# Fitting an antibody to the helical face of a DUF3562 protein

The surface covered by our antibody Fv is mostly helix, with a short loop at one edge. It offers a patch of aliphatic and aromatic side chains, bordered by a glutamate and several arginines. It belongs to a DUF3562 domain-containing protein from a Betaproteobacteria bacterium. Every structure and outcome here is a computed prediction, with no assay behind it.

Target sequence: MQTPYENRDEEAFHQSVVNALAEEIRQPVENVRIVYESEFARLKSRAKVKNYLALLTSRRTREKLLGKPSE

Starting design: VH: EVQLVESGGGLVQPGGSLRLSCAASGFTISFYYMHWVRQAPGKGLEWVASIFALGGPTYYADSVKGRFTISADTSKNTAYLQMNSLRAEDTAVYYCAREDIEIGGREIIVMEYWGQGTLVTVSS VL: DIQMTQSPSSLSASVGDRVTITCRASQSIGNYLAWYQQKPGKAPKLLIYSASNLASGVPSRFSGSRSGTDFTLTISSLQPEDFATYYCQQTFNSSLTYTFGQGTKVEIK

This is the structural model for those sequences.
């Protein structure tokens, strides 16, 4: 199974984010992971400051799964 | 509403230790970078440390590396700054802050929310 | 490390004056610069993000601009509540090693 992560440390970090996000929004971990990894891959090549990918990806994943309000 | 409340400041001798707490409400710290910024009396702002609260990367100013440790307990929605080997020049008000990285779909980086600070005095 | 050089360190002004404060970055930081206002005994308050955008609730007399690595905060007509210390902060460093300018204290003449 192909993931968007470059190495095991990156994968482990983002999986911990996925698990925590799933608990917060009360969604199945696998559903959160699918959306999260799709958003991460989409954002990774475009983000100017890559240290914020976990934060941005989490925000976008929450929005997609919960139907975010307009800003 | 987003609120940050610092605690744990006080008077300590040089070489001593303190742990500061930043209790957050109105958001889940797990998905944010949390920051400590200090201000010595009559002086400017100095960034100290940052953490992605969910066990993520930590970053330190050169002036505190090896002496301070930033950490977070997501179950308590609280960030911490463990300060060891304290020196007189560490005397300051310590603020915690949360950054916002997107407003209106535009990628930004800004410390929008700050606590009111906790005073640390390092004195013989 | 990116150095932020803020000037002046202090200034005296009267209500109604136009006040200009400058920060210079030691290297290019794009628009990743914020301005903060701080009154004695209070936490800093965000004024400007991304070099030129007003934060919510900030009066329109405040404005920010960039020319290369030079950044300017302008208060078009100084008000009594604007007497405070102002800081710039670069937020470009990819390692999250933020740097503040030294601050500019704006005092009543």

Binder residues carry H: for the heavy chain or L: for the light chain, and target residues have no prefix. Numbering runs sequentially along each chain and follows no antibody scheme.

At the outset, CDR-H1 and CDR-H2 cover F13, V17, A20, L21, E24, A54, L55 and S58, while CDR-H3 and CDR-L3 meet around Y52. Each round applies one or two replacements to the baseline, the best design so far.

## H:Y33T

H:Y33, in CDR-H1, lies against Y52 and hydrogen bonds to the backbone of N51. What happens when a much shorter threonine takes its place?

Predicted affinity holds about level, and the starting design remains the baseline. Threonine only grazes Y52 and L55 and makes no bond to N51, which suggests that this bond is dispensable.

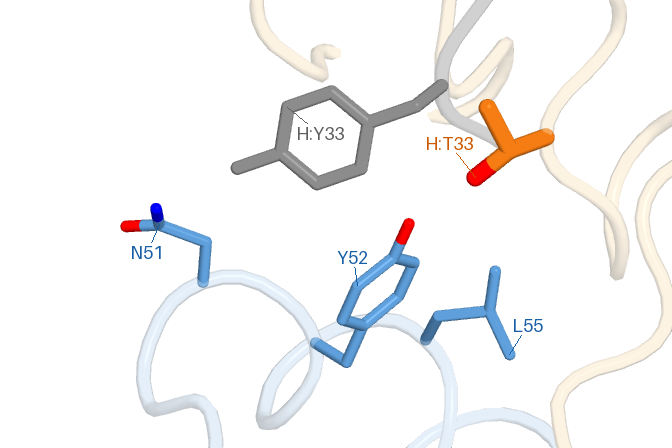
H:Y33T beside N51, Y52 and L55, with the old side chain gray, the new one orange and target residues blue, as in all the close-ups. Throughout, dashed lines are the polar contacts of just the one model drawn; the text goes by what most predictions agree on, which may be fewer bonds.

## H:I109V and L:S94T

H:I109, in CDR-H3, rests on V49 and Y52, and the backbone of L:S94, in CDR-L3, hydrogen bonds to N51. How does the design respond to one methyl group fewer at the first and one more at the second?

Predicted affinity falls, so neither is kept. The variant has no reliable pose from which to read contacts. Isoleucine may fit V49 and Y52 particularly well, but either replacement could be responsible.

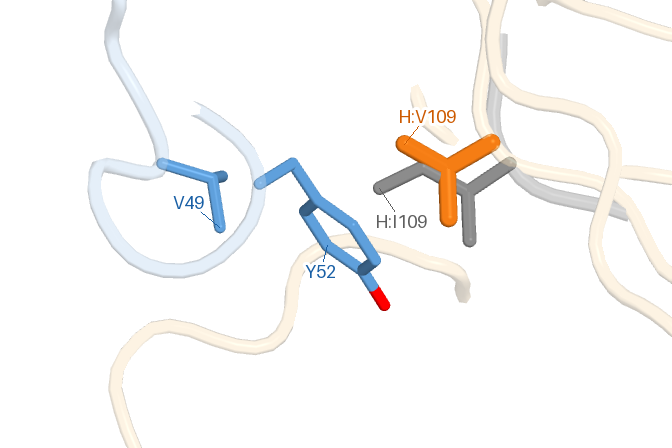
H:I109V with V49 and Y52.

## H:F31L

The ring of H:F31, in CDR-H1, spans V17, A20, L21, E24 and S58. Can leucine do the same job?

There is little change in predicted affinity, and phenylalanine stays. Leucine sits against R59 and R62 instead, bonding to R59 through its backbone, while H:S30 gains a hydrogen bond to R62. One set of contacts seems to have been traded for another of similar worth.

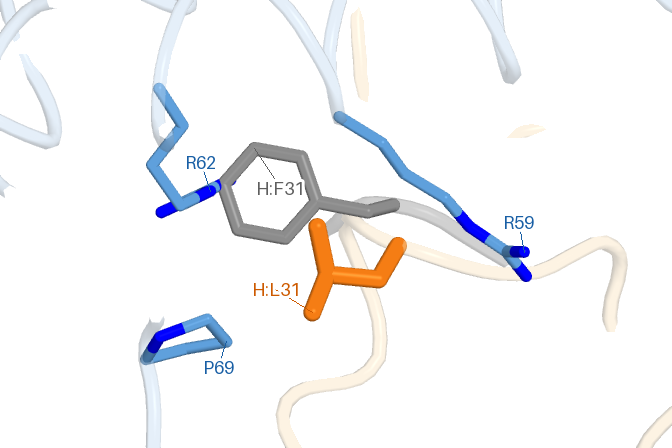
H:F31L near R59, R62 and P69, with the old binder laid onto the new pose.

## H:L54F and L:F92W

H:L54, in CDR-H2, touches V17 and A20, while L:F92, in CDR-L3, just brushes K48 and V49. What comes of enlarging both?

The pair lowers predicted affinity and is set aside. No trustworthy pose emerges. A rigid ring might crowd the helix at V17 and A20, or tryptophan might disturb CDR-L3, and this round cannot separate the two.

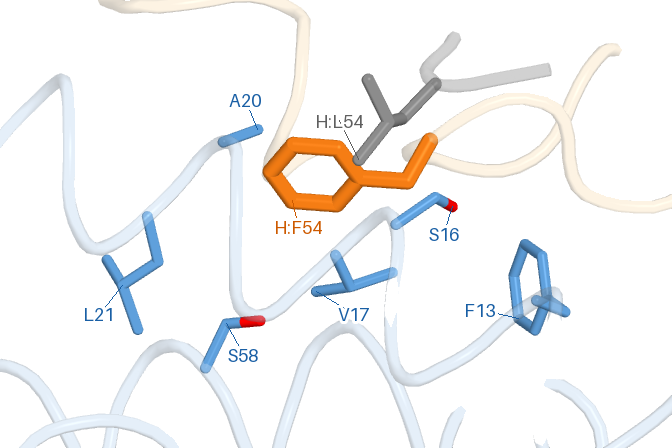
H:L54F among F13, S16, V17, A20, L21 and S58, with the variant laid onto the earlier design's pose.

## H:F52V and H:G105P

H:F52, in CDR-H2, contacts F13, A54 and L55, whereas H:G105, in CDR-H3, has no lasting contact with the target. What do valine and proline make of these positions?

Predicted affinity barely moves, leaving the baseline as it is. Neither new residue holds on to the target. H:I101 loses L55, and H:I103 picks up L56. Perhaps the phenylalanine contributes little, or perhaps a stiffer CDR-H3 makes up for its loss.

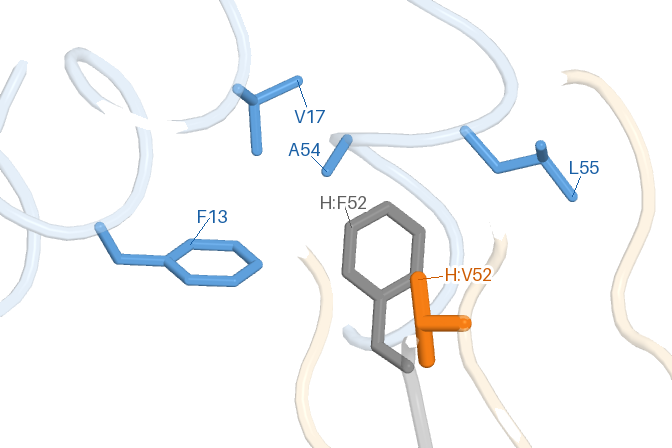
H:F52V facing F13, V17, A54 and L55.

## H:F52M and L:Y98F

H:F52 still meets F13, A54 and L55, and L:Y98, in CDR-L3, hydrogen bonds to Y52. Suppose the first becomes a flexible methionine and the second loses its hydroxyl: which way does the design go?

Predicted affinity rises sharply, and both replacements enter the baseline. Methionine keeps A54 and L55 and reaches V17 in place of F13, while L:F98 hardly touches Y52. Methionine may settle better into this nonpolar patch, or the hydroxyl may have cost more to bury than its bond repaid. The credit belongs to the pair.

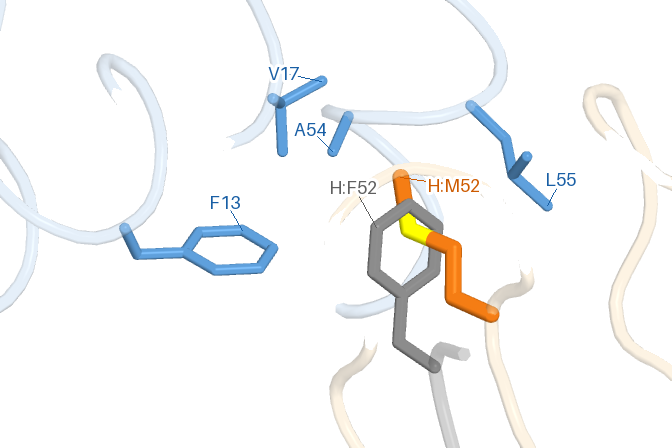
H:F52M with F13, V17, A54 and L55.

## H:M52Y

H:M52 now nestles against V17, A54 and L55. How does tyrosine fare there?

The result is a steep fall in predicted affinity, and methionine remains. With no dependable pose, the cause is uncertain. One plausible reading is that tyrosine pushes a hydroxyl into nonpolar surroundings where it finds no partner.

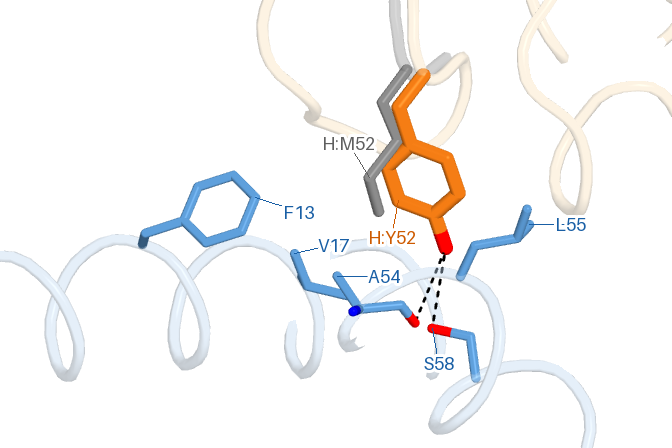
H:M52Y amid F13, V17, A54, L55 and S58.

## H:M52W

Take the same methionine, on V17, A54 and L55. What about tryptophan, the largest side chain of all?

Predicted affinity rises, and H:W52 joins the baseline. It retains those contacts and adds S58. Elsewhere, H:E107 meets K48 and hydrogen bonds to its backbone, while L:L96 leaves Y52. The broad ring probably covers the patch more fully, so tyrosine's trouble is more likely its hydroxyl or its shape than its bulk.

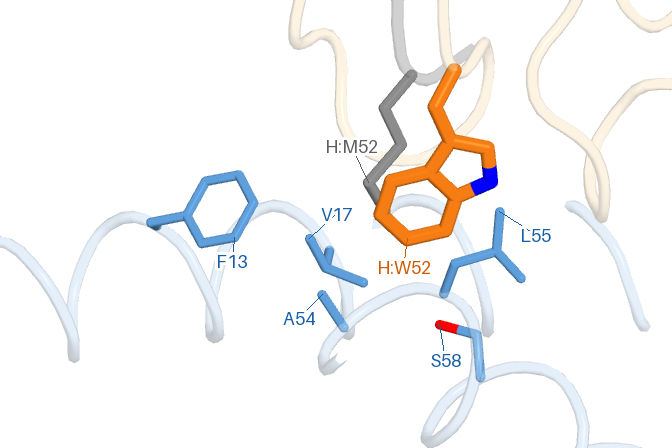
H:M52W amid F13, V17, A54, L55 and S58.

## H:F31E and H:I109Y

In this baseline, H:F31 lies across L21, E24, S58, R59 and R62, with its backbone bonded to R59, and H:I109 touches Y52. What follows from an acid at the first site and a ring at the second?

Down goes predicted affinity, and both are discarded. H:E31 keeps the backbone bond and forms a salt bridge with R62, but gives up L21, E24 and S58. H:Y109 contacts V49 and Y52, H:E102 pairs with R59, and H:S30 stops resting on E24. Exposed salt bridges may be poor payment for lost packing, though the tyrosine could also be at fault.

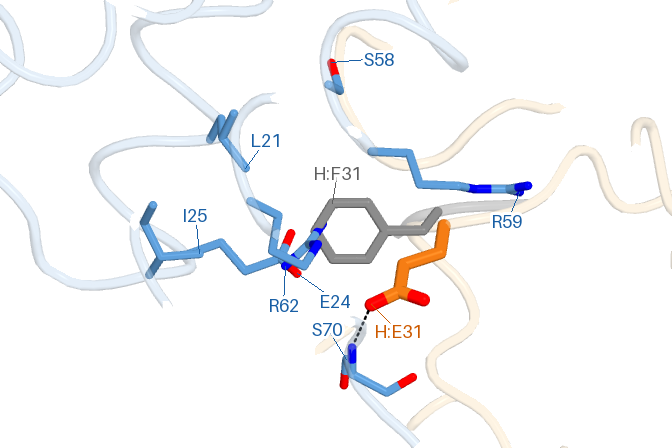
H:F31E with L21, E24, I25, S58, R59, R62 and S70.

## H:Y33G

H:Y33 now leans on both Y52 and L55 and still bonds to the N51 backbone. Threonine was tolerated here, so what about no side chain at all?

Predicted affinity falls a long way, and tyrosine is retained. The pose is too uncertain to interpret. Glycine may leave a gap beside Y52 and L55, or loosen CDR-H1, in a way that even a short side chain prevents.

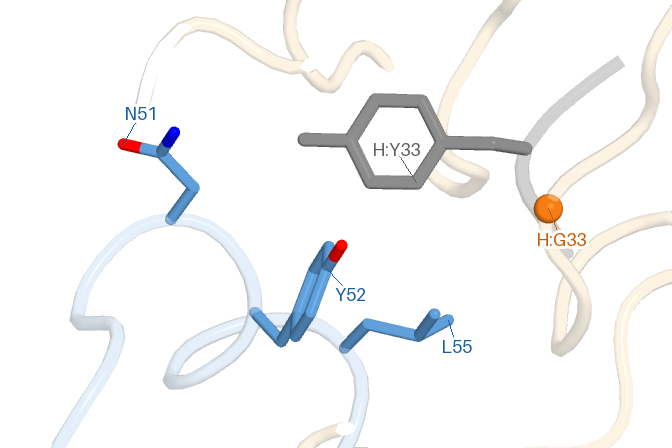
H:Y33G beside N51, Y52 and L55.

## H:T28S

H:T28, in CDR-H1, now makes only glancing contact with E24. Does it matter if its methyl group goes?

Predicted affinity is essentially unchanged, so the baseline stands. Serine does hydrogen bond to E24, but a bond at the rim competes with water and probably yields little net gain.

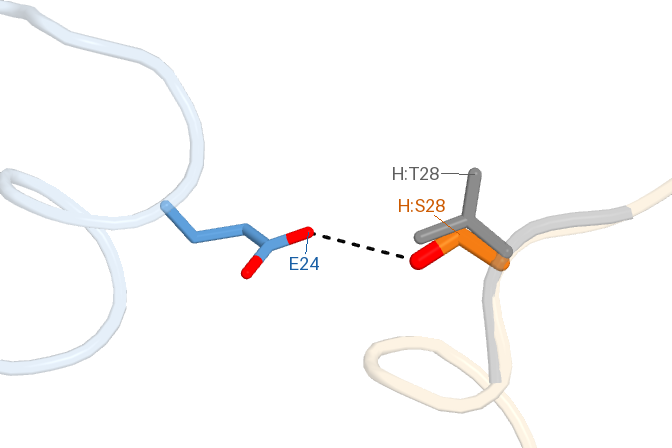
H:T28S next to E24.

## H:Y33H and L:F98L

H:Y33 touches Y52 and L55 and bonds to N51, while L:F98 skims Y52. How do the smaller histidine and leucine compare?

They leave predicted affinity about where it was and are not adopted. Histidine keeps Y52 and L55 without the N51 bond, and leucine has no persistent contact. L:S94 bonds to N51 through its backbone, and L:L96 returns to Y52. As with threonine, a side chain at H:33 seems to matter more than tyrosine's hydrogen bond.

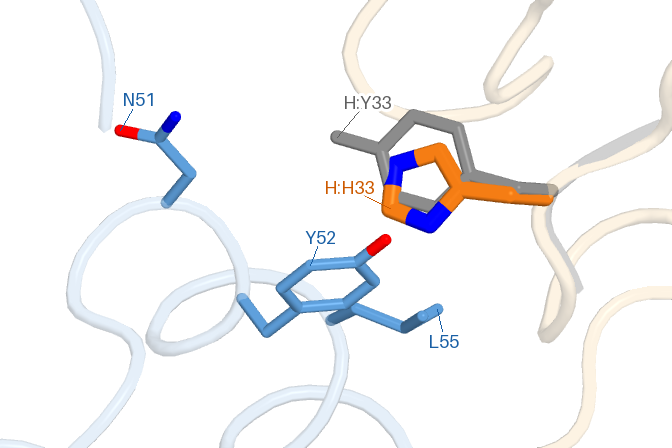
H:Y33H beside N51, Y52 and L55.

## H:T28Y and H:F31V

H:T28 grazes E24, and H:F31 stretches from L21 and E24 to S58, R59 and R62. What if the bulk shifts along CDR-H1, with tyrosine at the first position and valine at the second?

Predicted affinity falls, and neither carries forward. Tyrosine finds R62 and P69, but valine holds only S58 and R59, backbone bond included. H:S30 loses its packing on E24, H:W52 loses S58, and H:I103 gains A47. Valine may be too short for a site that phenylalanine and leucine both serve, although its effect is not isolated.

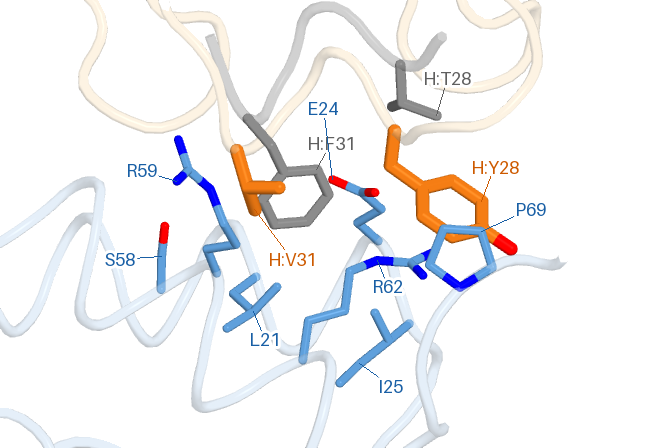
H:F31V and H:T28Y with L21, E24, I25, S58, R59, R62 and P69.

## H:P57L

H:P57, in CDR-H2, sits against F13. What does leucine do in its place?

This replacement raises predicted affinity and becomes part of the baseline. Leucine contacts the same F13, and H:W52 slips off S58, so the contacts alone do not explain the gain. A longer nonpolar side chain may cover the ring better, or the loop may relax without proline.

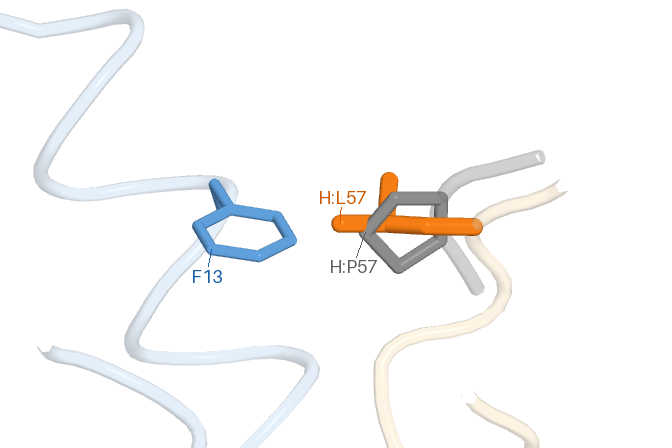
H:P57L against F13.

## L:L96P

L:L96, in CDR-L3, is by now only lightly in touch with N51. What is the effect of a backbone-constraining proline?

Predicted affinity stays much the same, and leucine is left in place. Proline makes no consistent target contact, suggesting that this side chain carries little of the interface.

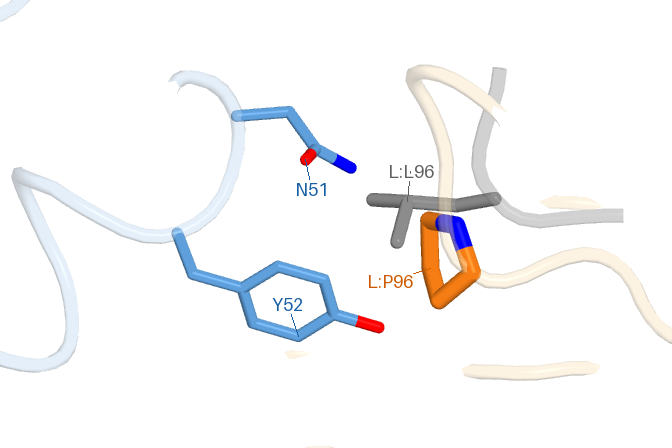
L:L96P near N51 and Y52.

## H:L54Q and L:S94G

H:L54 now lies on A20, L21 and E24, while L:S94 brushes N51. How do glutamine and glycine change things?

A fall in predicted affinity rules out the pair. Glutamine keeps L21 and hydrogen bonds to E24 and S58, but loses A20, and glycine still only grazes N51. H:S30 also loses its packing on E24, and H:F31 on S58. Together with the earlier phenylalanine, this hints that leucine's shape and nonpolar character suit the site, though both tests included a light-chain replacement.

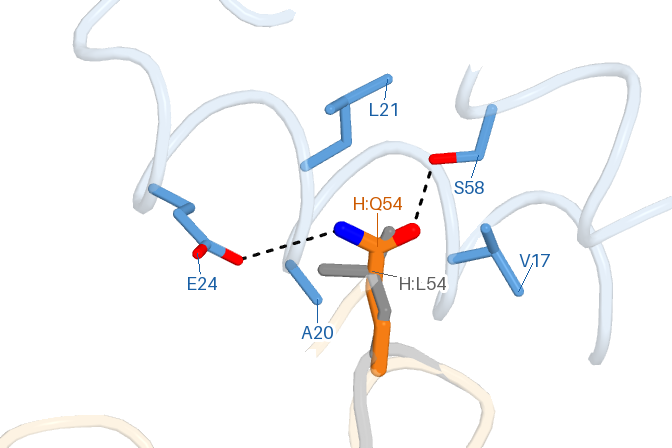
H:L54Q with V17, A20, L21, E24 and S58.

## H:G55F

H:G55, in CDR-H2, comes just within reach of F13 and V17. What happens if it acquires an aromatic ring?

Predicted affinity falls, so glycine stays. The ring does settle on F13, S16 and V17, but H:L57 loses F13. The newcomer may simply displace a useful neighbor, and the loop may also need a backbone conformation that comes easily only to glycine.

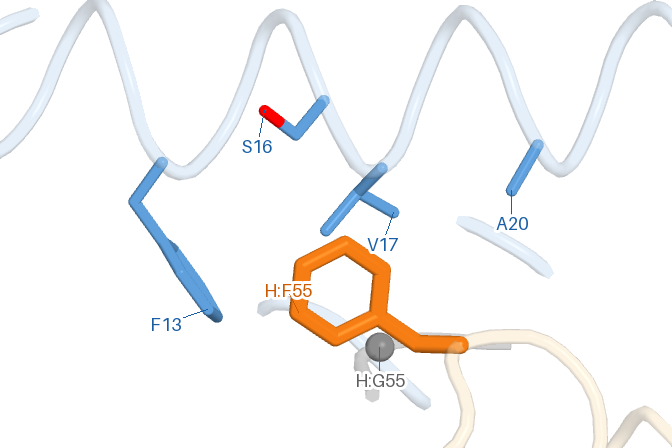
H:G55F with F13, S16, V17 and A20.

## H:G104E

H:G104, in CDR-H3, makes no regular contact with the target. What does a glutamate bring, with arginines nearby?

No clear shift in predicted affinity results, and the baseline is kept. Glutamate forms a salt bridge with R60, but the attraction is probably offset by the cost of shedding water and restraining flexible side chains.

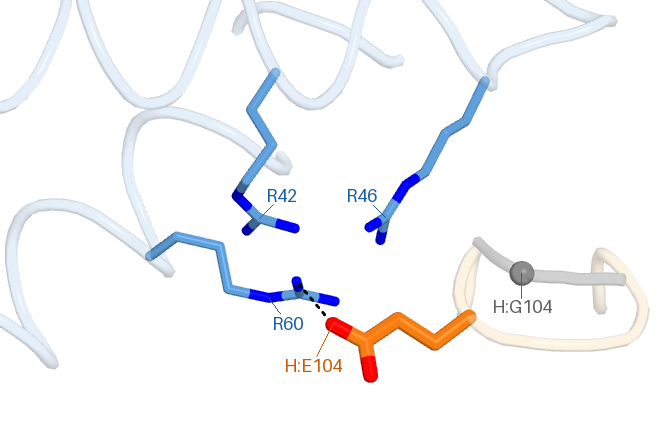
H:G104E with R42, R46 and R60.

## What this target wants from a binder

The best design carries H:F52W, H:P57L and L:Y98F relative to the start. Its predicted affinity is far higher, and its interface is modelled with confidence.

Final design: VH: EVQLVESGGGLVQPGGSLRLSCAASGFTISFYYMHWVRQAPGKGLEWVASIWALGGLTYYADSVKGRFTISADTSKNTAYLQMNSLRAEDTAVYYCAREDIEIGGREIIVMEYWGQGTLVTVSS VL: DIQMTQSPSSLSASVGDRVTITCRASQSIGNYLAWYQQKPGKAPKLLIYSASNLASGVPSRFSGSRSGTDFTLTISSLQPEDFATYYCQQTFNSSLTFTFGQGTKVEIK

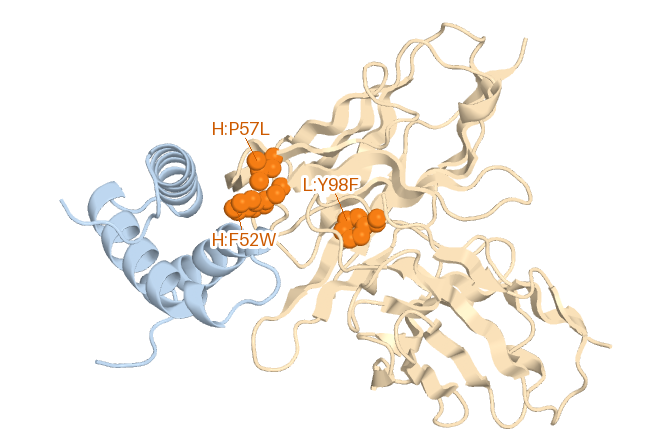
The whole final complex, with the target pale blue, the binder pale orange and the side chains that differ from the start as orange spheres.

The predictions favor well-fitted, largely nonpolar side chains in CDR-H2: tryptophan at H:52 over V17, A54 and L55, and leucine at H:57 against F13. They favor keeping glycine at H:55 and, more tentatively, leucine at H:54 on A20, L21 and E24.

In CDR-H1, a sizable hydrophobe appears to suit H:31, where phenylalanine reaches from L21 to R62. H:33 needs a side chain beside Y52 and L55, though not necessarily tyrosine. CDR-H3 surrounds Y52 with H:I101, H:I109 and a hydrogen bond from H:E99, and H:E107 bonds to the backbone of K48 and V49. Of these, only H:I109 was varied, always alongside another replacement. The light chain touches little, and the value of L:F98 on its own is unresolved.

The clearest things to avoid are tyrosine at H:52, glycine at H:33 and phenylalanine at H:55. New hydrogen bonds and salt bridges to E24, R60 or R62 bring no predicted gain in these rounds, so the predictions favor perfecting the fit on the hydrophobic patch over adding polar contacts at its rim.